Mutational analysis of a nanobody against an SCP2 domain-containing protein

The target is an SCP2 domain-containing protein from Nocardiopsaceae: MSSIDTCLAGIEKVNQRILAQPDEKRRKYIRERSLSVEVPDLETVFDMRLTLDGLVDITHRPADRPAPRAQVRITVASEDLVALAEDRLDAAKAVFGRRVRIDASVGDLLRVRKLL

The starting nanobody, numbered sequentially like the target, is: EVQLVESGGRLVRTGGSLRLSCAASGFTSPPLQMGWFRQAPGKEREVVAAISIVLGLKWHADFVKGRFTISRDNAKNTVYLQMNSLKPEDTAVYYCAASTSRLWSSEESAYAYWGQGTQVTVSS

Modelled complex:
């Protein structure tokens, strides 16, 4: 089990990968989206927005607090979030092993593939 | 009607290579993931490899580690299994499977559509 602060550090690491992409690639594939990352073992949801400036407005709340449904919704345990962020867990292994669940439109999934 | 047609299975010697193909047709919407499974006589069918078409992610079972590679043709709903360094224990009927669900999985139950299979035999 990883802490909320460790998860936030992981999210920022992912943000740095997004910001490392060339401006042209980001303009081509990023659409402004609300995102939520639900971390069930922490009973916590991280809310943020994906923009051309990366992941912004990163906050967290208890999972039982109501919030508007995000356009992109990710579910992942705290340790797996951190491992994915640190490249210690292979994304394909996590997705096909159902260690991470991604709920997004087909179009958004294709854009994420092209960006990263 | 939905069809998955495997081809390329044959007899090869230990250490040899094969490429299996699976052509998908008749889908109203393209499949979102495809996979290769195999079943040896007297054994349960087991997953070999899977690919998420939409995410572009490829997964391979540990027992084919570095020997088999799943890939797909970008122009059509065709997936391949490149099989290298073949061993007698790779002898099996190989099945192509597909899903139109966004619930990615290596488990057999996640795949609604199945081909008839192609026999791969690896001699000692």
């Amino acid at each position: 089990m990883s802490s909320i602060d460790t998860c936030l550090a992981g999210i920022e690491k992912v943000n740095q990968r997004i910001l490392a992409q060339p401006d042209e690639k980001r303009r081509k594939y990023i659409r402004e989206r609300s995102l939520s990352v639900e971390v069930p073992d922490l009973e916590t949801v991280f809310d943020m927005r994906l923009t051309l400036d990366g992941l912004v407005d990163i906050t967290h709340r208890p999972a039982d607090r109501p919030a508007p449904r995000a356009q992109v919704r990710i579910t992942v345990a705290s340790e797996d979030l951190v491992a994915l962020a640190e490249d210690r867990l292979d994304a394909a292994k996590a997705v096909f092993g159902r260690r991470v669940r991604i709920d997004a439109s087909v179009g958004d999934l294709l854009r994420v593939r092209k960006l990263l | 009607e939905v069809q998955l047609v495997e081809s390329g299975g044959r007899l090869v010697r230990t250490g040899g290579s094969l490429r299996l193909s699976c052509a998908a047709s008749g889908f109203t919407s393209p499949p979102l993931q495809m996979g290769w499974f195999r079943q040896a006589p007297g054994k349960e069918r087991e997953v070999v490899a899977a690919i998420s078409i939409v995410l572009g992610l490829k997964w391979h079972a540990d027992f084919v580690k570095g020997r088999f590679t799943i890939s797909r043709d970008n122009a059509k709903n065709t997936v391949y299994l490149q099989m290298n360094s073949l061993k007698p224990e790779d002898t099996a009927v190989y099945y192509c499977a597909a899903s139109t669900s966004r619930l990615w999985s290596s488990e057999e139950s996640a795949y609604a559509y199945w081909g008839q299979g192609t026999q791969v035999t690896v001699s000692s």

All structures and binding outcomes here are computed predictions, not measurements.

The first design carries S105F in CDR3, and the modelled interface deteriorates sharply. The serine only grazes target F96 and R98, yet with phenylalanine the nanobody cannot be placed reliably, which suggests limited room. The starting sequence remains the working design.

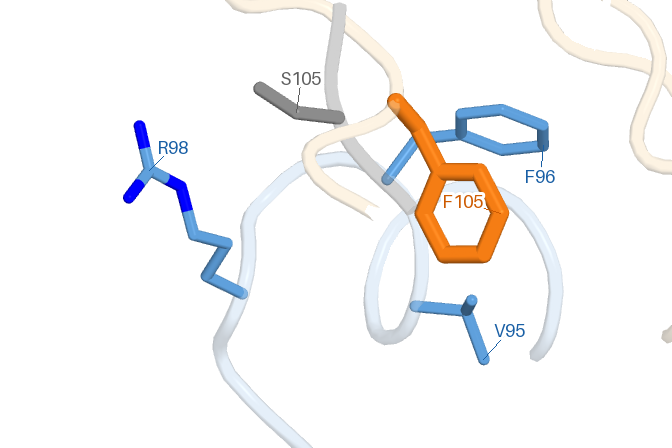
S105F laid onto the earlier pose, with the old side chain in gray, the new one in orange and target V95, F96 and R98 in blue. Each close-up shows one of several predicted models, with close polar atoms joined by dashes; the text follows the consensus of the predictions, so the two can differ.

L57V, in CDR2, is predicted to diminish binding greatly. Leucine rests against the helical target residues A91, A92 and V95, whereas valine yields no dependable complex. A side chain that branches next to the backbone may fit this nonpolar patch poorly.

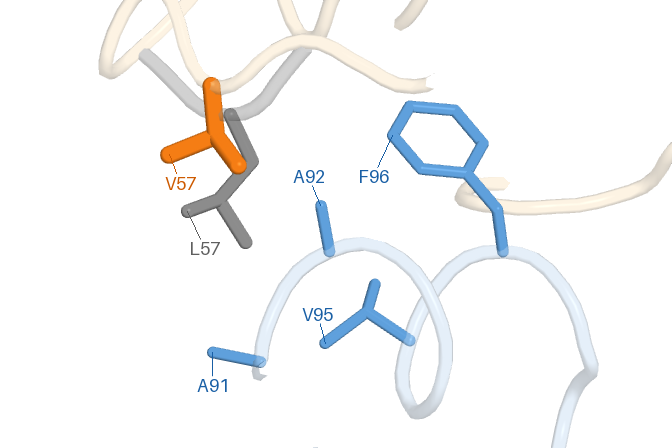
L57V laid onto the earlier pose, beside target A91, A92, V95 and F96.

With S105D, the modelled interaction gets far weaker. Aspartate could in principle pair with the nearby target R98, but no credible binding mode emerges. Since an acid fares as badly as an aromatic ring, the position may need something small and neutral.

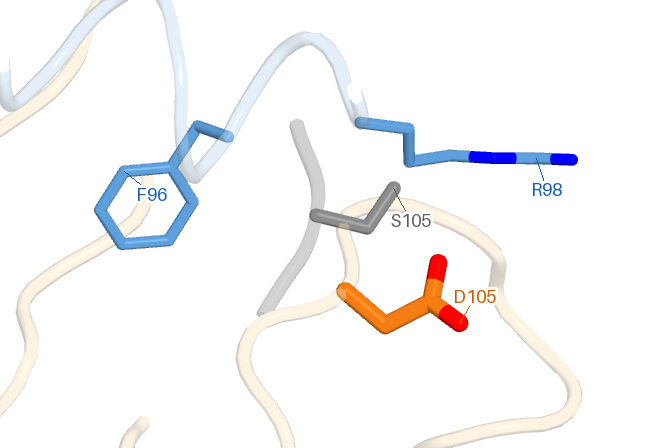
S105D beside target F96 and R98.

The next design combines S52N+R102T+W104F across CDR2 and CDR3, and the modelled interface improves. Binder N52 lies against target F96, as serine did. T102 trades the arginine's hydrogen bond to the target A104 backbone for light contact with target I102, A104 and L109. F104 keeps the tryptophan's contacts with target V95 and L109 but not F96, which binder Q33 now meets. No single mutation can be credited, and all three enter the working design.

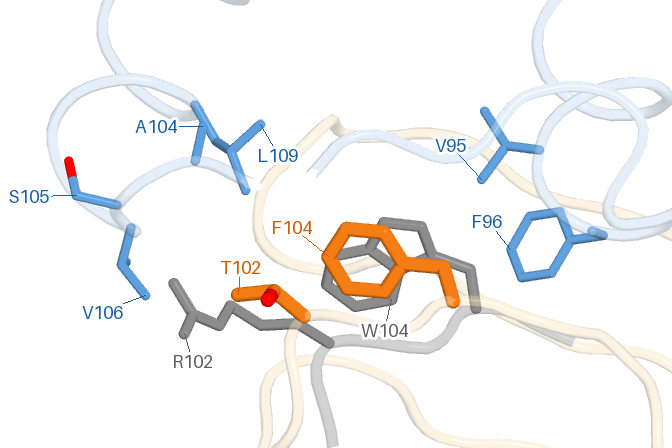
W104F and R102T with target V95, F96, A104 and L109.

In CDR1, L32W is predicted to be severely damaging. Leucine touches target V106, and with tryptophan the nanobody's placement becomes uncertain. Both are hydrophobic, so the bulk of the indole ring is the likelier cause.

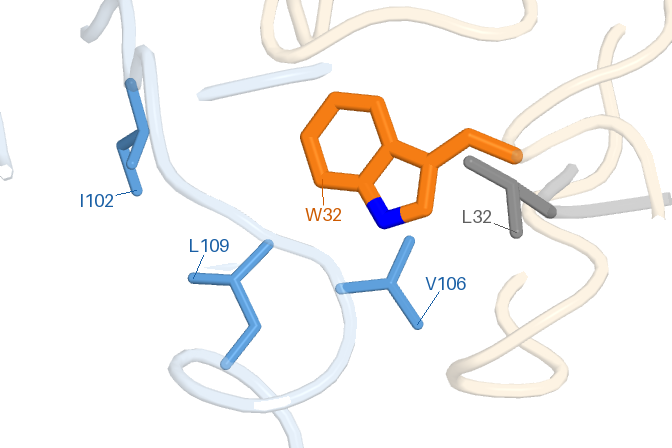
L32W near target I102, V106 and L109.

The modelled interface deteriorates markedly with T102V in CDR3. Threonine skims target I102, A104 and L109, while the similarly shaped valine gives no reliable complex. Because arginine also supports a modelled interface, a polar group may matter here, although the contacts reveal no partner for the threonine hydroxyl.

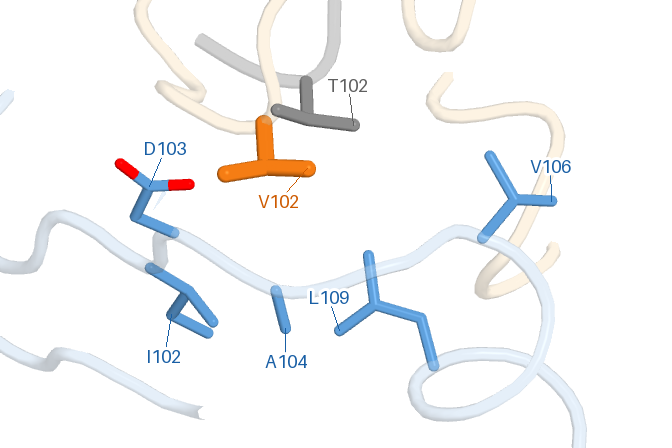
T102V with target I102, A104 and L109.

L57I makes the modelled interaction much weaker. Leucine sits against target A92 and V95 in the working design, and its isomer leaves the binding mode unresolved. Isoleucine shares valine's branching at the beta carbon, so shape seems to count for more than hydrophobicity alone.

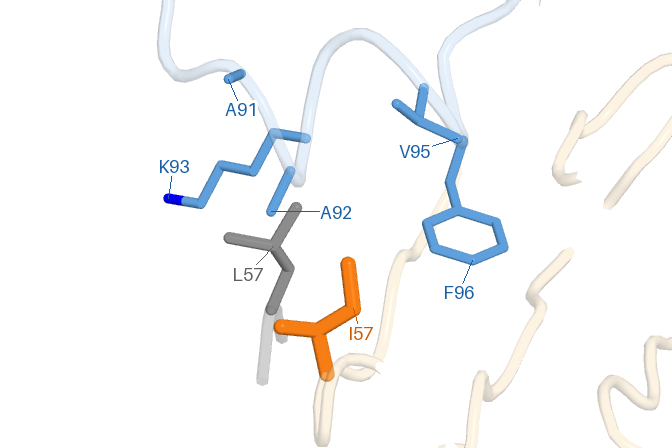
L57I beside target A91, A92 and V95.

A50N, in CDR2, is predicted to diminish binding steeply. The alanine methyl group meets target F96, and no convincing complex forms with asparagine. A larger side chain probably cannot fit so close to the ring, and alanine is retained.

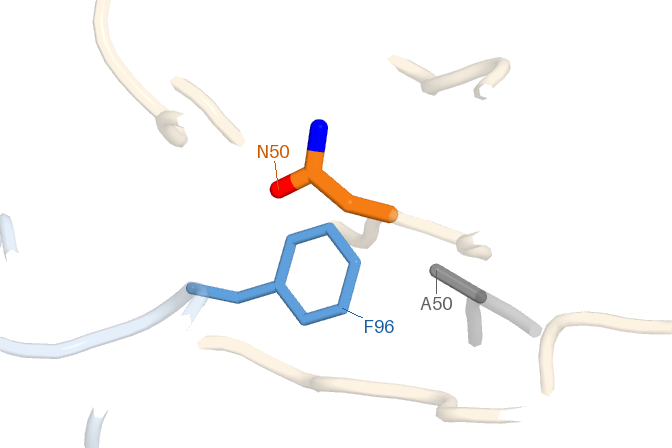
A50N next to target F96.

G56D, also in CDR2, is predicted to be tolerated. Glycine only brushes target R113, whereas aspartate makes fuller contact, though without a salt bridge. The added contact brings no evident benefit, so the working design keeps glycine.

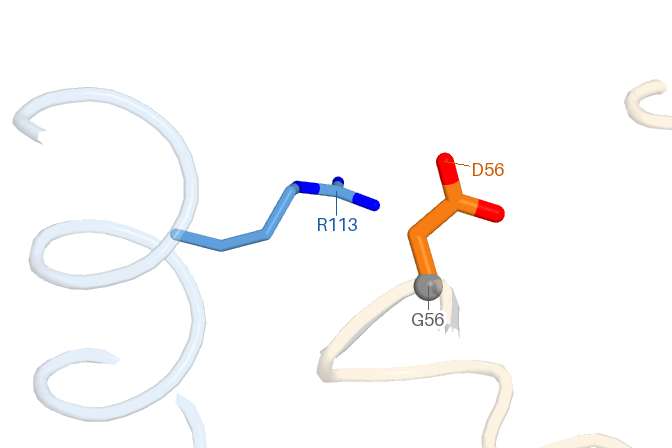
G56D next to target R113.

The reversion N52S is predicted to boost binding and is carried forward. Both residues contact target F96, and the smaller serine may sit more comfortably there. The contacts do not explain the gain, since binder Q33 loses its contact with F96 and binder V54 loses a backbone hydrogen bond to target R113. The working design now differs from the start only by R102T+W104F, which places the earlier benefit within that pair.

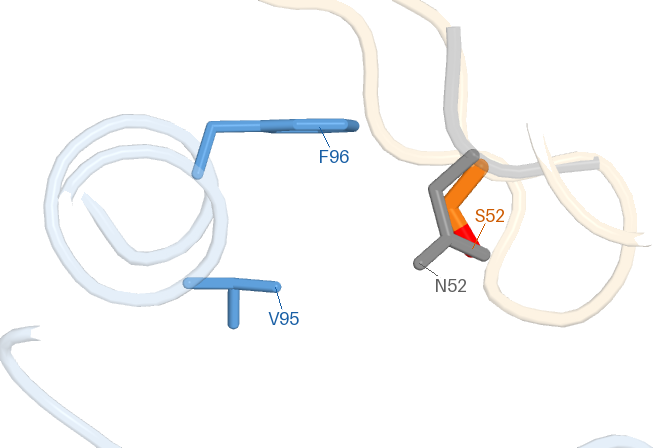
N52S with target V95 and F96.

With S106F in CDR3, the modelled interaction is about as strong as before. The backbone-to-backbone hydrogen bond with target F96 survives, while the serine's additional bond to that backbone is lost. Phenylalanine lies against target F96 and G97, and binder W59 and F104 gain contacts with target K93 and F96, respectively. These changes may offset one another, and serine stays.

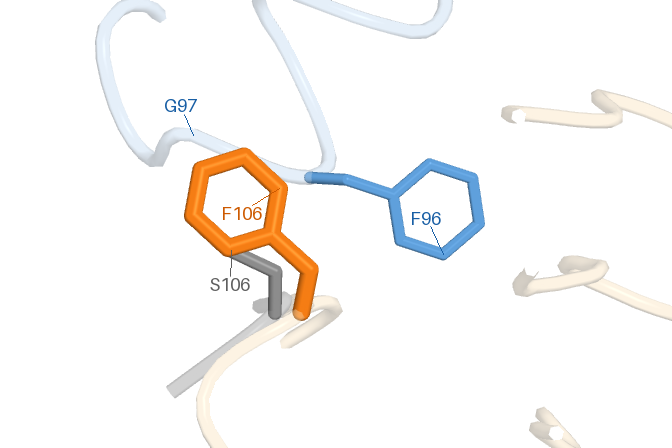
S106F beside target F96 and G97.

L55D+F104I+S105L is predicted to be highly damaging. In the working design, L55 of CDR2 contacts target L109, F104 contacts target V95 and L109, and S105 leans on target R98. The variant has no trustworthy placement. A charge beside a nonpolar patch, loss of the aromatic ring or crowding at position 105 could each contribute.

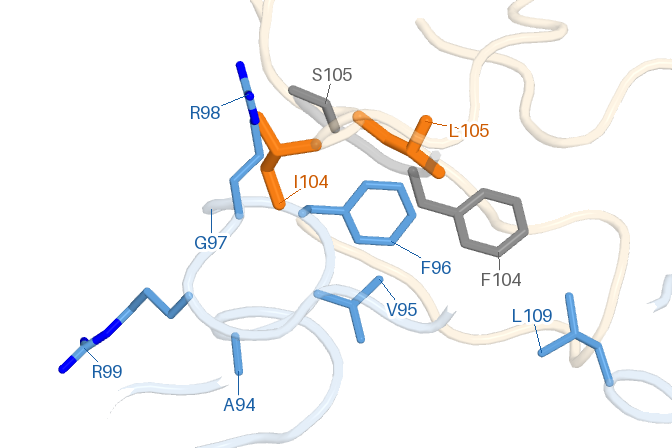
F104I and S105L laid onto the earlier pose, with target V95, F96, R98 and L109.

I51F, in CDR2, leaves predicted binding essentially unchanged and is not adopted. Either side chain makes only marginal contact with target F96, so this position appears to contribute little to the interface.

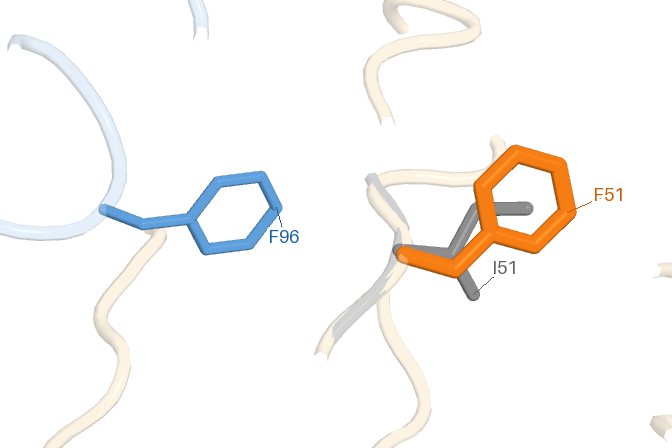
I51F near target F96.

For L55V+L103I+F104Y, the modelled interface deteriorates drastically. Beforehand, binder L55 meets target L109, L103 meets target R101, and F104 meets target V95 and L109. Afterwards, the complex cannot be modelled with confidence. Beta branching or the added tyrosine hydroxyl may disturb a close fit, but their effects cannot be separated.

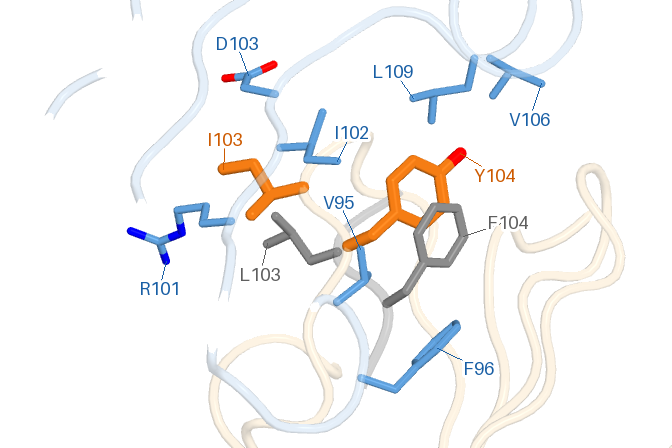
F104Y and L103I with target V95, F96, R101 and L109.

The modelled interaction gets far weaker with S105I. Serine lies against target R98, and isoleucine gives no well-defined binding mode. Aromatic, acidic and aliphatic replacements have now each failed alone, consistent with a site that has little space for anything larger than serine.

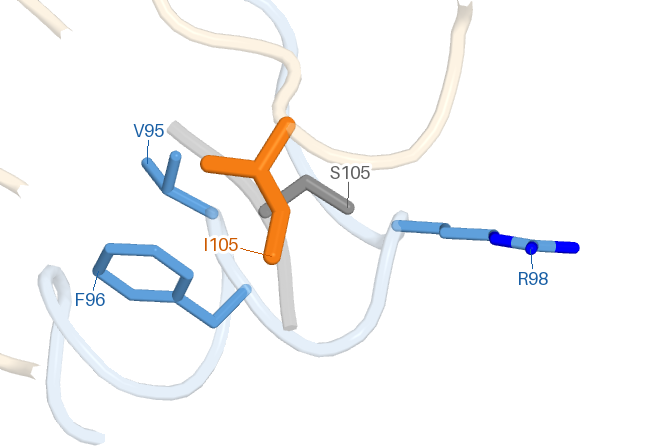
S105I beside target V95, F96 and R98.

L103D, in CDR3, is predicted to be advantageous. Leucine rests against target R101, whereas aspartate forms a salt bridge with target R98. A negative charge plausibly suits this arginine-bearing surface better than a hydrocarbon does, and the mutation joins the working design.

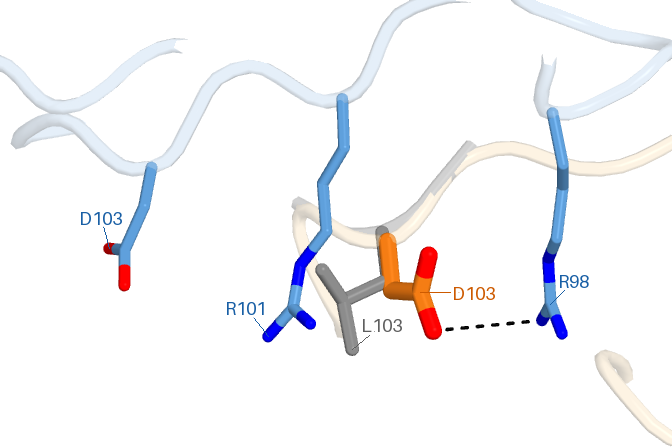
L103D with target R98 and R101.

A50W is predicted to diminish binding severely. Alanine sits directly against target F96, and tryptophan leaves the nanobody without a reliable placement. Together with the asparagine result, this points to a size limit regardless of polarity.

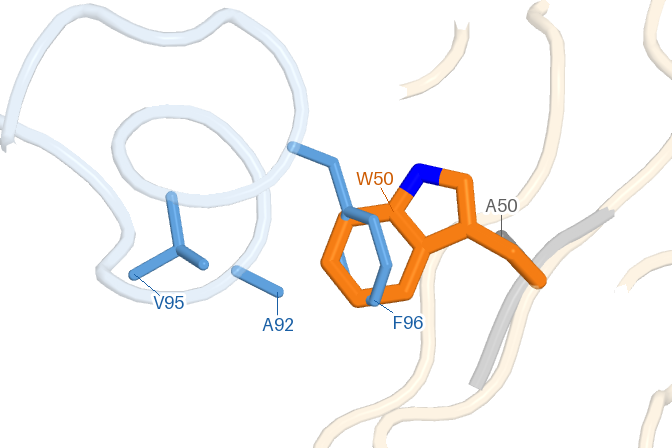
A50W laid onto the earlier pose, beside target A92, V95 and F96.

The best design overall carries R102T+L103D+W104F, and its confidently modelled interface is greatly improved over the start. Its sequence is: EVQLVESGGRLVRTGGSLRLSCAASGFTSPPLQMGWFRQAPGKEREVVAAISIVLGLKWHADFVKGRFTISRDNAKNTVYLQMNSLKPEDTAVYYCAASTSTDFSSEESAYAYWGQGTQVTVSS

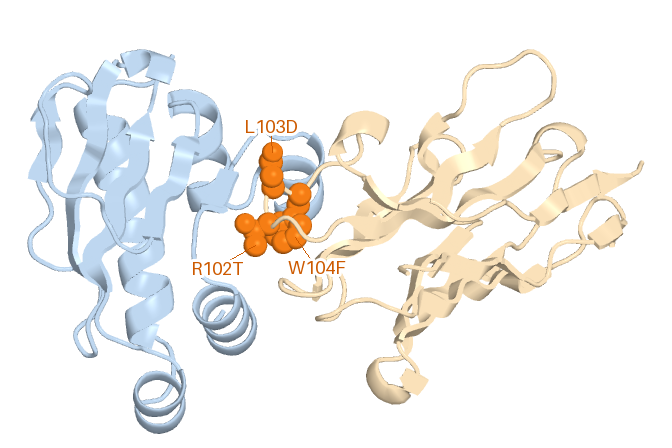
The final complex, with the target in pale blue, the nanobody in pale orange and side chains that differ from the start as orange spheres.

The predictions favor a binder that covers the target's nonpolar helical surface with closely fitting side chains. Binder A50, S52 and W59 meet target F96, with small residues preferred at the first two positions. Leucine is favored at binder position 57, against target A92 and V95, and at position 32, against target V106. Binder V54, L55, T102 and F104 gather around target L109, with F104 also reaching V95. The polar anchors are backbone hydrogen bonds from binder I53 to target R113 and from binder S106 to target F96, together with an acidic residue at binder position 103 that pairs with target R98.

The models disfavor enlarging binder positions 32, 50 and 105, beta branching at 57 and replacing the polar threonine at 102 with valine. Changing L55 and F104 together also looks risky, although the evidence comes only from triple mutants. The larger side chains tried at binder positions 51, 56 and 106 are tolerated but offer no predicted gain.